# A nanobody against a bacterial nucleotidyltransferase domain

The surface this nanobody covers is a β-strand with helices on either side, part of a nucleotidyltransferase domain-containing protein from Pseudomonadota. The strand is mostly hydrophobic, while the helices mix charged and nonpolar side chains.

Target sequence: MTREAPHSEILAVLATLCERLPTTRWYGFGSFFNGRASFSDIDILAVSRDERESLDVRKALSELSSAWPIHLIVMTKDEAVETDFVARQGCRLLTGD

Starting nanobody: QVQLQESGGGLVQAGGSLRLSCAASGSISSFYMMGWYRQAPGKQRELVAAILSDGSTVYANSVKGRFTISRDNAANTVYLQMNSLKPEDTAVYYCNVRLILTGGVDEYYWGQGTQVTVSS

Here is the predicted structure of the unmutated complex.
């Protein structure tokens, strides 16, 4: 990891994105969000309403990912349910409705 | 950067079997999800089976018990064994691989699709 990003700064950015993308739910997973002292990446899952919103999410975060070592995964609500990804990866809801 | 090539589709009678293969032409070691989707005419594309980064597998309810997904890391290939095929399994089957990139948005890769037709 070439940069450490504080937890509160990430949450502030996500709060701004929620205003632009009100139907997207945001989750954290991996070492950054599980409370471990060290991490190499910031793992974020965005669950969008549909594929069109997924494209908007990817565009919005591509502008932010250059500033932090973010691993962004985007999937639709249907895909998240079908894969049970949130439960399987121990994702924690960060923002959203 | 990654190209996916499906094979193994074709025409088969109901009750028969087919094995689909998806060969990747690049590293997929950073995948978080890979597997198979299908799309029948006039319907939305749907997830059929997937392998997650933790090694676990998931299946659509309509194929559970009949289809088995597997991978061969050495051959960089994902397989879908389809048994007890039914006419409603008729669709174009697409391979999909989703990779996490350091400092970036995930990347989706799709194959061109392979037709599976199950006659009654």
């Amino acid at each position: 990891m070439t940069r450490e990003a504080p937890h509160s700064e990430i949450l502030a950015v996500l709060a701004t994105l929620c205003e632009r993308l009100p139907t997207t739910r945001w989750y954290g997973f991996g070492s950054f969000f599980n409370g471990r002292a060290s991490f190499s990446d910031i793992d974020i899952l965005a669950v969008s309403r549909d594929e069109r919103e997924s494209l908007d999410v990817r565009k919005a975060l591509s502008e932010l990912s250059s500033a932090w070592p973010i691993h962004l995964i985007v999937m639709t609500k249907d895909e998240a349910v079908e894969t049970d990804f949130v439960a399987r990866q121990g994702c924690r809801l960060l923002t959203g409705d | 950067q990654v190209q996916l090539q499906e094979s193994g589709g074709g025409l088969v009678q109901a009750g028969g079997s087919l094995r689909l293969s998806c060969a990747a032409s690049g590293s997929i070691s950073s995948f978080y999800m890979m597997g198979w989707y299908r799309q029948a005419p006039g319907k939305q594309r749907e997830l059929v089976a997937a392998i997650l980064s933790d090694g676990s597998t998931v299946y659509a309810n309509s194929v559970k018990g009949r289809f088995t997904i597997s991978r061969d890391n050495a051959a960089n290939t994902v397989y879908l064994q389809m048994n007890s095929l039914k006419p409603e399994d008729t669709a174009v089957y697409y391979c999909n691989v989703r990779l996490i990139l350091t400092g970036g948005v995930d990347e989706y890769y799709w194959g061109q699709g392979t037709q599976v037709t199950v006659s009654s």

Numbering runs sequentially along each chain, without an antibody scheme. The target's strand spans Ile70 to Met75, just after Pro69. One helical flank carries Glu51, Leu55, Arg58 and Leu61, and the other Glu79, Glu82, Thr83, Phe85, Arg88 and Gln89.

All structures and binding effects here come from a prediction model, not from the bench. Each mutant is built on and compared with the best design so far, which we call the reference. The first reference is the starting nanobody, which the model cannot place on the target with confidence.

## 1. Positions 98 and 105

With asparagine in place of Arg98 and histidine in place of Val105, both in the nanobody's CDR3, predicted binding is reduced. The loop gives up a positive charge and a small hydrophobic side chain. Neither design docks reliably, so we cannot tell which matters, and both swaps are dropped.

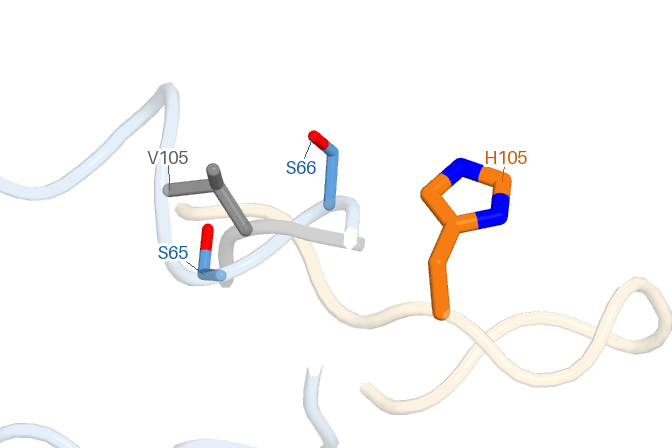
Histidine in place of Val105 near target Ser65 and Ser66, with the old binder laid onto the new pose; the old side chain is gray, the new one orange and the target's residues blue. Each close-up shows one of several predicted models, with close polar atoms joined by dashes; the text follows the consensus of the predictions, so the two can differ.

## 2. Positions 100 and 101

Leucine in place of Ile100 and phenylalanine in place of Leu101 leave predicted binding essentially unchanged. Both CDR3 positions stay hydrophobic, which may be why little happens, but the placement remains too uncertain to read. The reference stays.

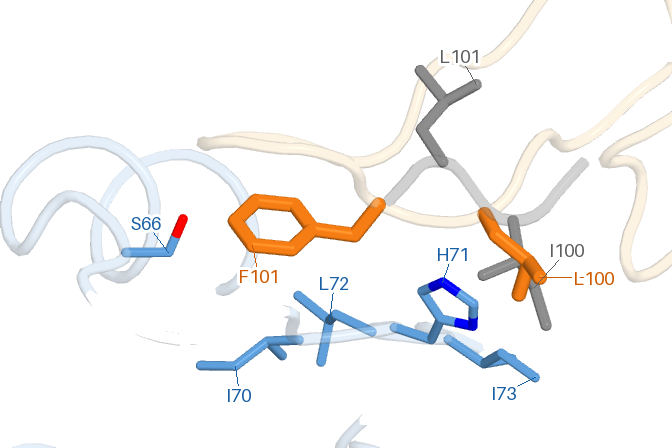
Leucine in place of Ile100 and phenylalanine in place of Leu101, with target Ser66 and Ile70 through Ile73.

## 3. Position 32

Aspartate in place of Tyr32, in CDR1, is computed to be unfavorable. A broad aromatic ring becomes a short, charged group, which would be costly to bury against a nonpolar surface. Without a trustworthy complex that is only a guess. Tyrosine is kept.

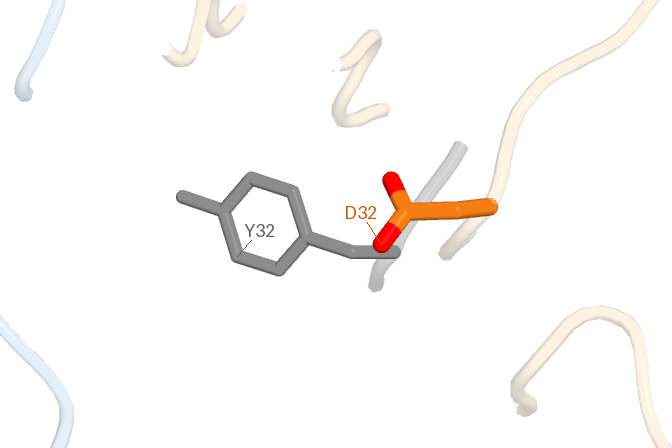
Aspartate in place of Tyr32, with the old binder laid onto the new pose and no target residue close enough to draw.

## 4. Positions 53 and 106

Glutamate in place of Ser53 in CDR2, together with serine in place of Asp106 in CDR3, gives a predicted loss. In effect, a negative charge moves from one loop to the other. The docking is still unsettled, so neither swap can be singled out, and neither is kept.

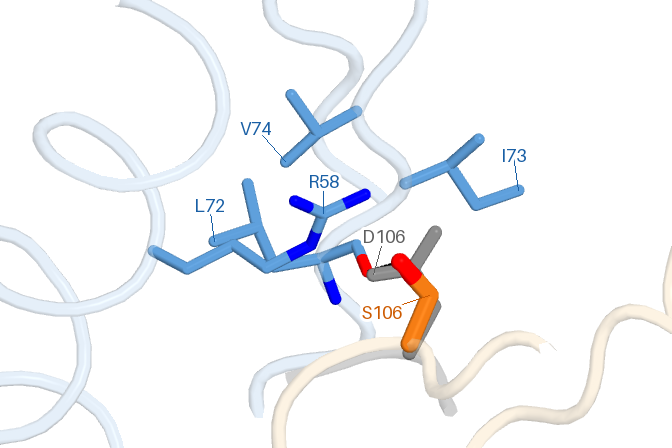
Serine in place of Asp106, with target Arg58, Leu72, Ile73 and Val74.

## 5. Position 98

The mutant with histidine in place of Arg98 is predicted to bind more weakly. Arginine has now been replaced twice at the base of CDR3, this time alone, with the same result. Its length or charge may be useful, though there are no dependable contacts to consult. Arginine stays.

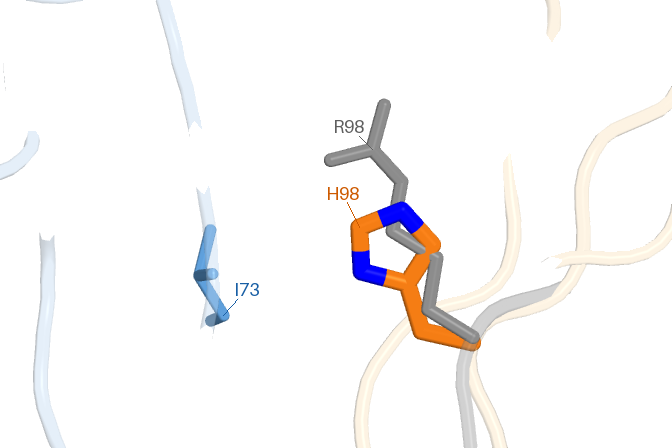
Histidine in place of Arg98 near target Ile73, with the old binder laid onto the new pose.

## 6. Position 102

Glycine in place of Thr102, in the middle of CDR3, makes no appreciable difference to predicted binding. Removing the side chain should loosen the loop, but the nanobody still finds no clear seat on the target. We keep the threonine.

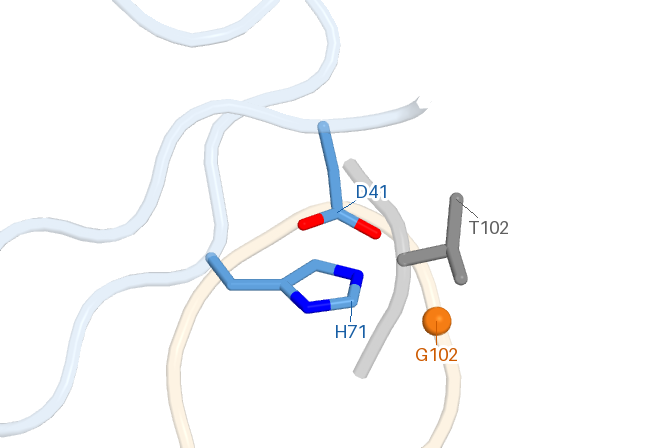
Glycine in place of Thr102, with target Asp41 and His71.

## 7. Position 59

With aspartate in place of Tyr59, at the end of CDR2, predicted binding is improved. The model now settles on a definite complex, in which Asp59 only grazes the target's Glu82. A glancing approach between two acids does not explain the gain, so the effect may be indirect. This mutant becomes the reference.

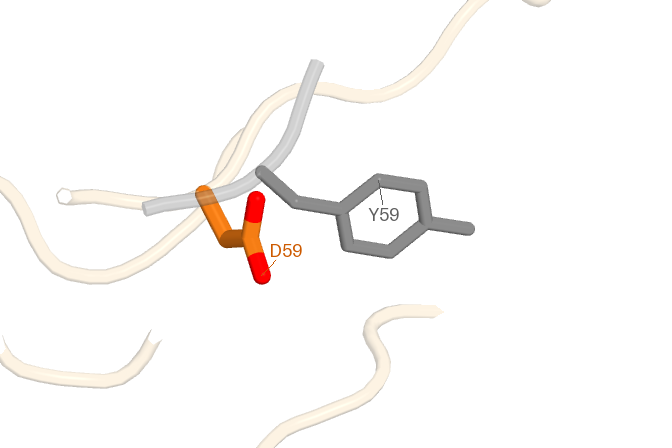
Aspartate in place of Tyr59, with no target residue near enough to show.

## 8. Position 108

Arginine in place of Tyr108, late in CDR3, brings a large predicted gain. The tyrosine lies against the target's Arg58 and hydrogen-bonds both to that residue and to the backbone of target Val74. Arginine gives up those bonds, still rests against Arg58, and forms a salt bridge with the target's Glu51. That bridge plausibly outweighs the cost of bringing two positive charges together.

The rest of the nanobody shifts too. Its Tyr32 meets target Phe85, its Thr102 meets Pro69, and its Asp106 backbone hydrogen-bonds to Arg58. Nanobody Arg98 moves away from the like charge of Arg58, while framework Tyr37 loses its packing against target Glu79. Arg108 joins Asp59 in the reference.

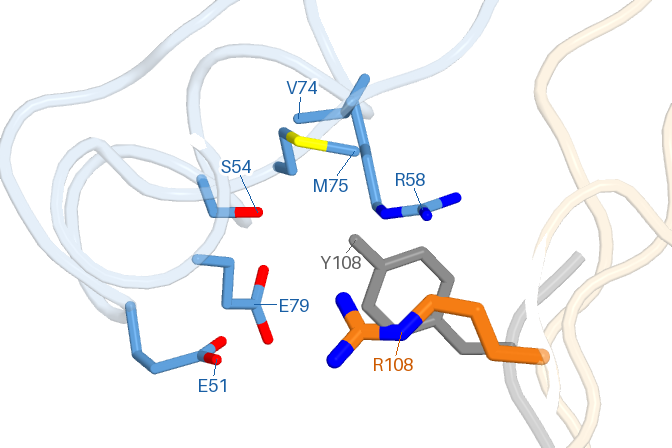
Arginine in place of Tyr108, with target Glu51, Ser54, Arg58, Val74, Met75 and Glu79.

## 9. Positions 32 and 54

Asparagine in place of Tyr32 in CDR1 and lysine in place of Asp54 in CDR2 are computed to be strongly unfavorable together. The model can no longer place the nanobody. In the reference, Tyr32 covers the target's Ile73 and Phe85, whereas Asp54 only brushes its Gln89. Losing the ring is the likelier cause, in keeping with mutant 3, but the charge reversal could contribute. Both swaps are discarded.

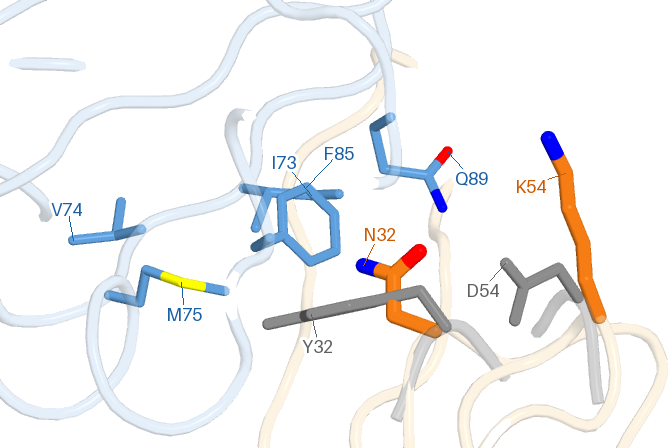
Asparagine in place of Tyr32 and lysine in place of Asp54, laid onto the earlier design's pose, with target Ile73, Val74, Met75, Phe85 and Gln89.

## 10. Positions 58 and 106

With tyrosine in place of the nanobody's Val58 in CDR2 and valine in place of Asp106 in CDR3, predicted binding is sharply reduced. Again the complex becomes uncertain. Val58 sits against the target's Thr83, where a ring may be too bulky. Asp106 forms a salt bridge with target Arg58, leans on Ile73, and uses its backbone to hydrogen-bond with Arg58 and Leu72. Valine cannot supply the salt bridge. Either swap could be responsible, and the reference stands.

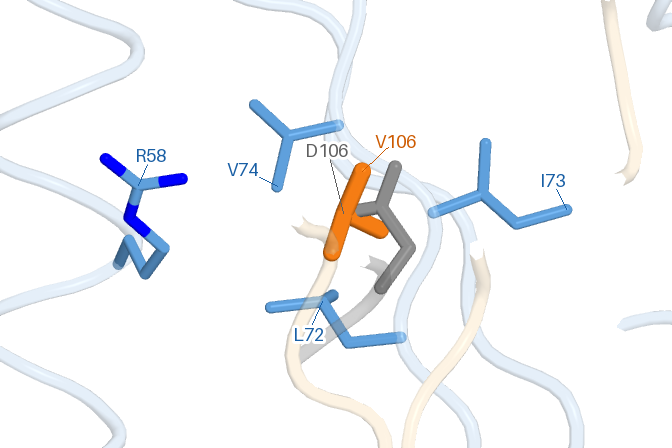
Valine in place of Asp106, with target Arg58, Leu72, Ile73 and Val74.

## 11. Positions 102 and 103

Aspartate in place of Thr102 and serine in place of Gly103, at the CDR3 tip, leave predicted binding about where it was. In the reference, Thr102 touches the target's Pro69 and His71 and hydrogen-bonds to the histidine, while Gly103 pairs backbone to backbone with target Ile70. Neither replacement holds a steady contact. Nanobody Val105 also leaves target Leu61 and Leu72, and the Asp106 backbone releases Arg58.

The contacts do not explain why so much can go at so little cost, although mutant 6 also hints that position 102 is forgiving. The swaps are not carried forward.

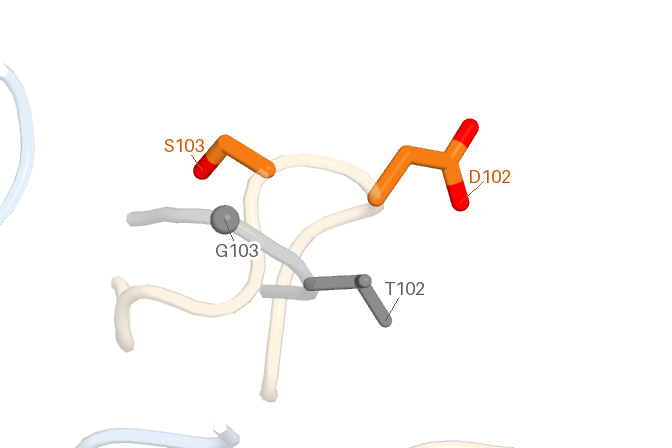
Aspartate in place of Thr102 and serine in place of Gly103, with the old binder laid onto the new pose and no target residue within drawing range.

## 12. Positions 53 and 100

Glutamine in place of Ser53 in CDR2 and histidine in place of Ile100 in CDR3 produce a predicted loss. Position 53 has no lasting contact in either design. His100 lies against the target's His71 and Ile73, as isoleucine does, but a polar ring may suit that spot less well. Nanobody Arg98 also comes close to the positive charge of target Arg58. The cause remains open, and the reference holds.

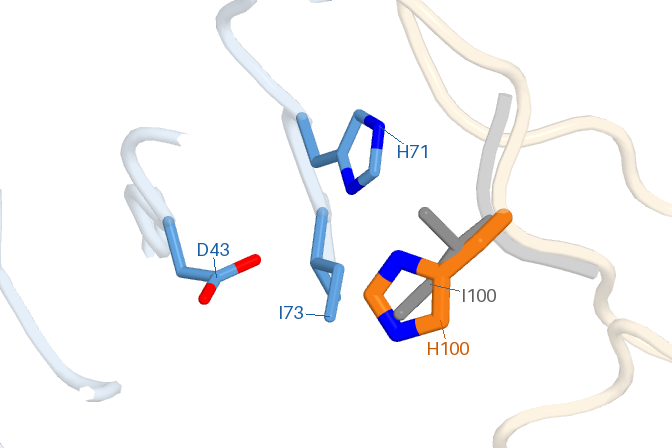
Histidine in place of Ile100, with target Asp43, His71 and Ile73.

## 13. Positions 105 and 106

The mutant with isoleucine in place of Val105 and serine in place of Asp106, neighbors in CDR3, is predicted to bind much more weakly. Val105 nestles among the target's Arg58, Leu61 and Leu72, and the larger isoleucine trades Leu61 for Ser62. Ser106 keeps the backbone bonds and the Ile73 contact, and adds hydrogen bonds to the backbone of target Leu72 and Val74. However, the salt bridge to Arg58 is gone.

Elsewhere, nanobody Tyr37 engages target Glu82 and nanobody Leu52 reaches Phe85. Its Ser56 loses a hydrogen bond to target Arg88, and its Thr102 loses that to His71 along with the Pro69 contact. Every mutant lacking Asp106 shows a predicted loss, which points to the charge, though each carries a second swap. The reference is retained.

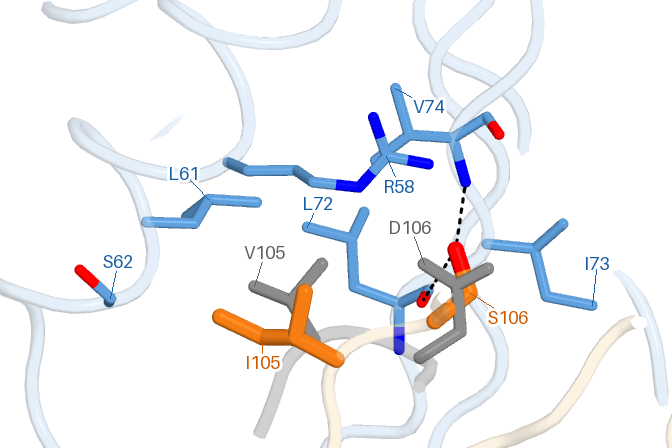
Isoleucine in place of Val105 and serine in place of Asp106, with target Arg58, Leu61, Ser62, Leu72, Ile73 and Val74.

## 14. Positions 32 and 101

Tryptophan in place of Tyr32 in CDR1, with lysine in place of Leu101 in CDR3, is computed to be favorable. The larger ring keeps the target's Ile73 and Phe85 and extends to Met75. Lys101, like the leucine, only skims target Ile70 and His71. Nanobody Tyr37 returns to target Glu79, and Arg98 approaches Arg58 again, so that pairing of like charges is evidently tolerable.

Fuller coverage of the hydrophobic patch is the natural reading, but the two swaps are not separated here. Both enter the reference.

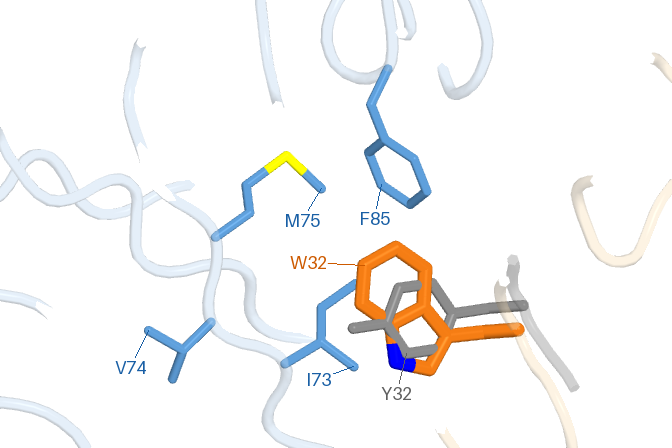
Tryptophan in place of Tyr32, with target Ile73, Val74, Met75 and Phe85.

## 15. Position 32

Isoleucine in place of Trp32 causes a large predicted loss. It still touches the target's Ile73 and Phe85 but falls short of Met75. Nanobody Met33 and Leu47 pick up contacts with target Thr83 and Glu82, respectively, while Tyr37 slips off Glu79 and Thr102 off His71.

This single swap suggests that hydrophobicity alone is not enough at this CDR1 position. Tyrosine also misses Met75 yet serves reasonably well, so a broad aromatic face probably matters as well as reach. Tryptophan stays.

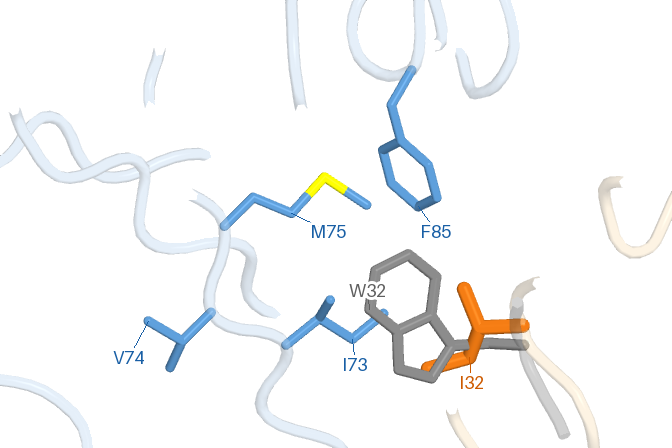
Isoleucine in place of Trp32, with target Ile73, Val74, Met75 and Phe85.

## 16. Position 30

With asparagine in place of Ser30, in CDR1, predicted binding is effectively unchanged. Neither small polar residue stays in touch with the target, so there is little to gain or lose. Serine remains.

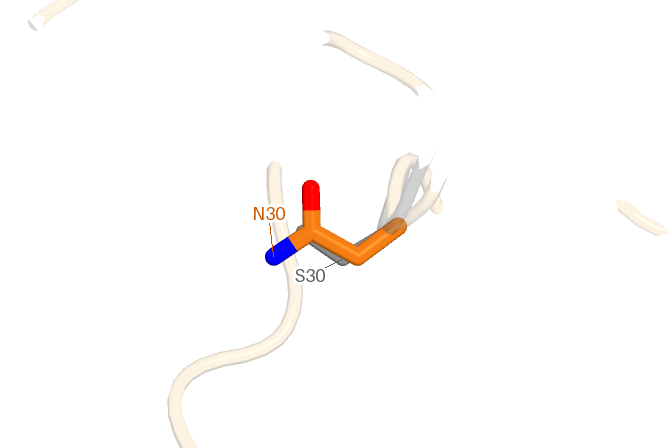
Asparagine in place of Ser30, with no target residue close enough to appear.

## What the target wants

The best design is mutant 14, which carries Trp32, Asp59, Lys101 and Arg108. It is predicted to bind far more tightly than the starting nanobody, and its interface is modelled with confidence.

Final nanobody: QVQLQESGGGLVQAGGSLRLSCAASGSISSFWMMGWYRQAPGKQRELVAAILSDGSTVDANSVKGRFTISRDNAANTVYLQMNSLKPEDTAVYYCNVRLIKTGGVDERYWGQGTQVTVSS

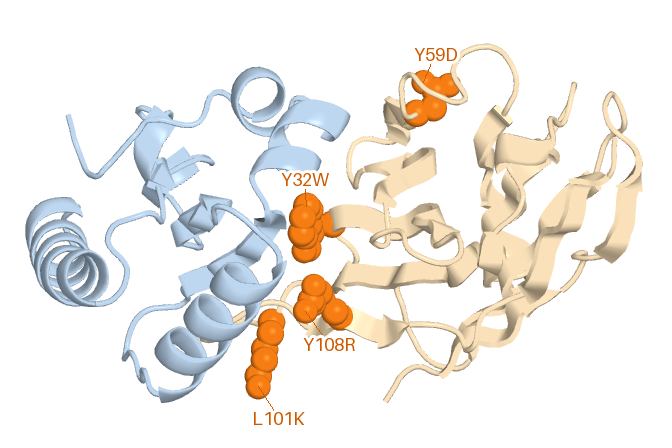
The whole final complex, with the target pale blue, the nanobody pale orange and the side chains that differ from the start as orange spheres.

The predictions favor a CDR3 that runs along the target's strand. Nanobody Gly103, Gly104 and Asp106 pair with the backbone of target Ile70 and Leu72, and Asp106 also hydrogen-bonds to that of Val74. Compact hydrophobic side chains appear to suit this stretch, with nanobody Ile100 against His71 and Val105 against Leu61 and Leu72. Beside it, the patch of target Ile73, Met75 and Phe85 calls for a large aromatic residue at nanobody position 32, with tryptophan giving the fullest coverage.

On the helices, the predictions favor matched charges: nanobody Arg108 with target Glu51, Asp106 with Arg58, and Arg98 with Glu79. Nanobody Tyr37 adds a hydrogen bond to Glu79, Ser56 bonds to Arg88, and Val58 rests on Thr83. Aspartate is preferred to tyrosine at nanobody position 59, for reasons the contacts leave unclear, while positions 30 and 102 seem permissive.

The clearest things to avoid, according to the predictions, are a smaller, nonaromatic residue at nanobody position 32 and histidine at 98. Removing the acid at 106, making 100 polar, or enlarging 58 or 105 also looks risky, though that evidence comes only from paired swaps.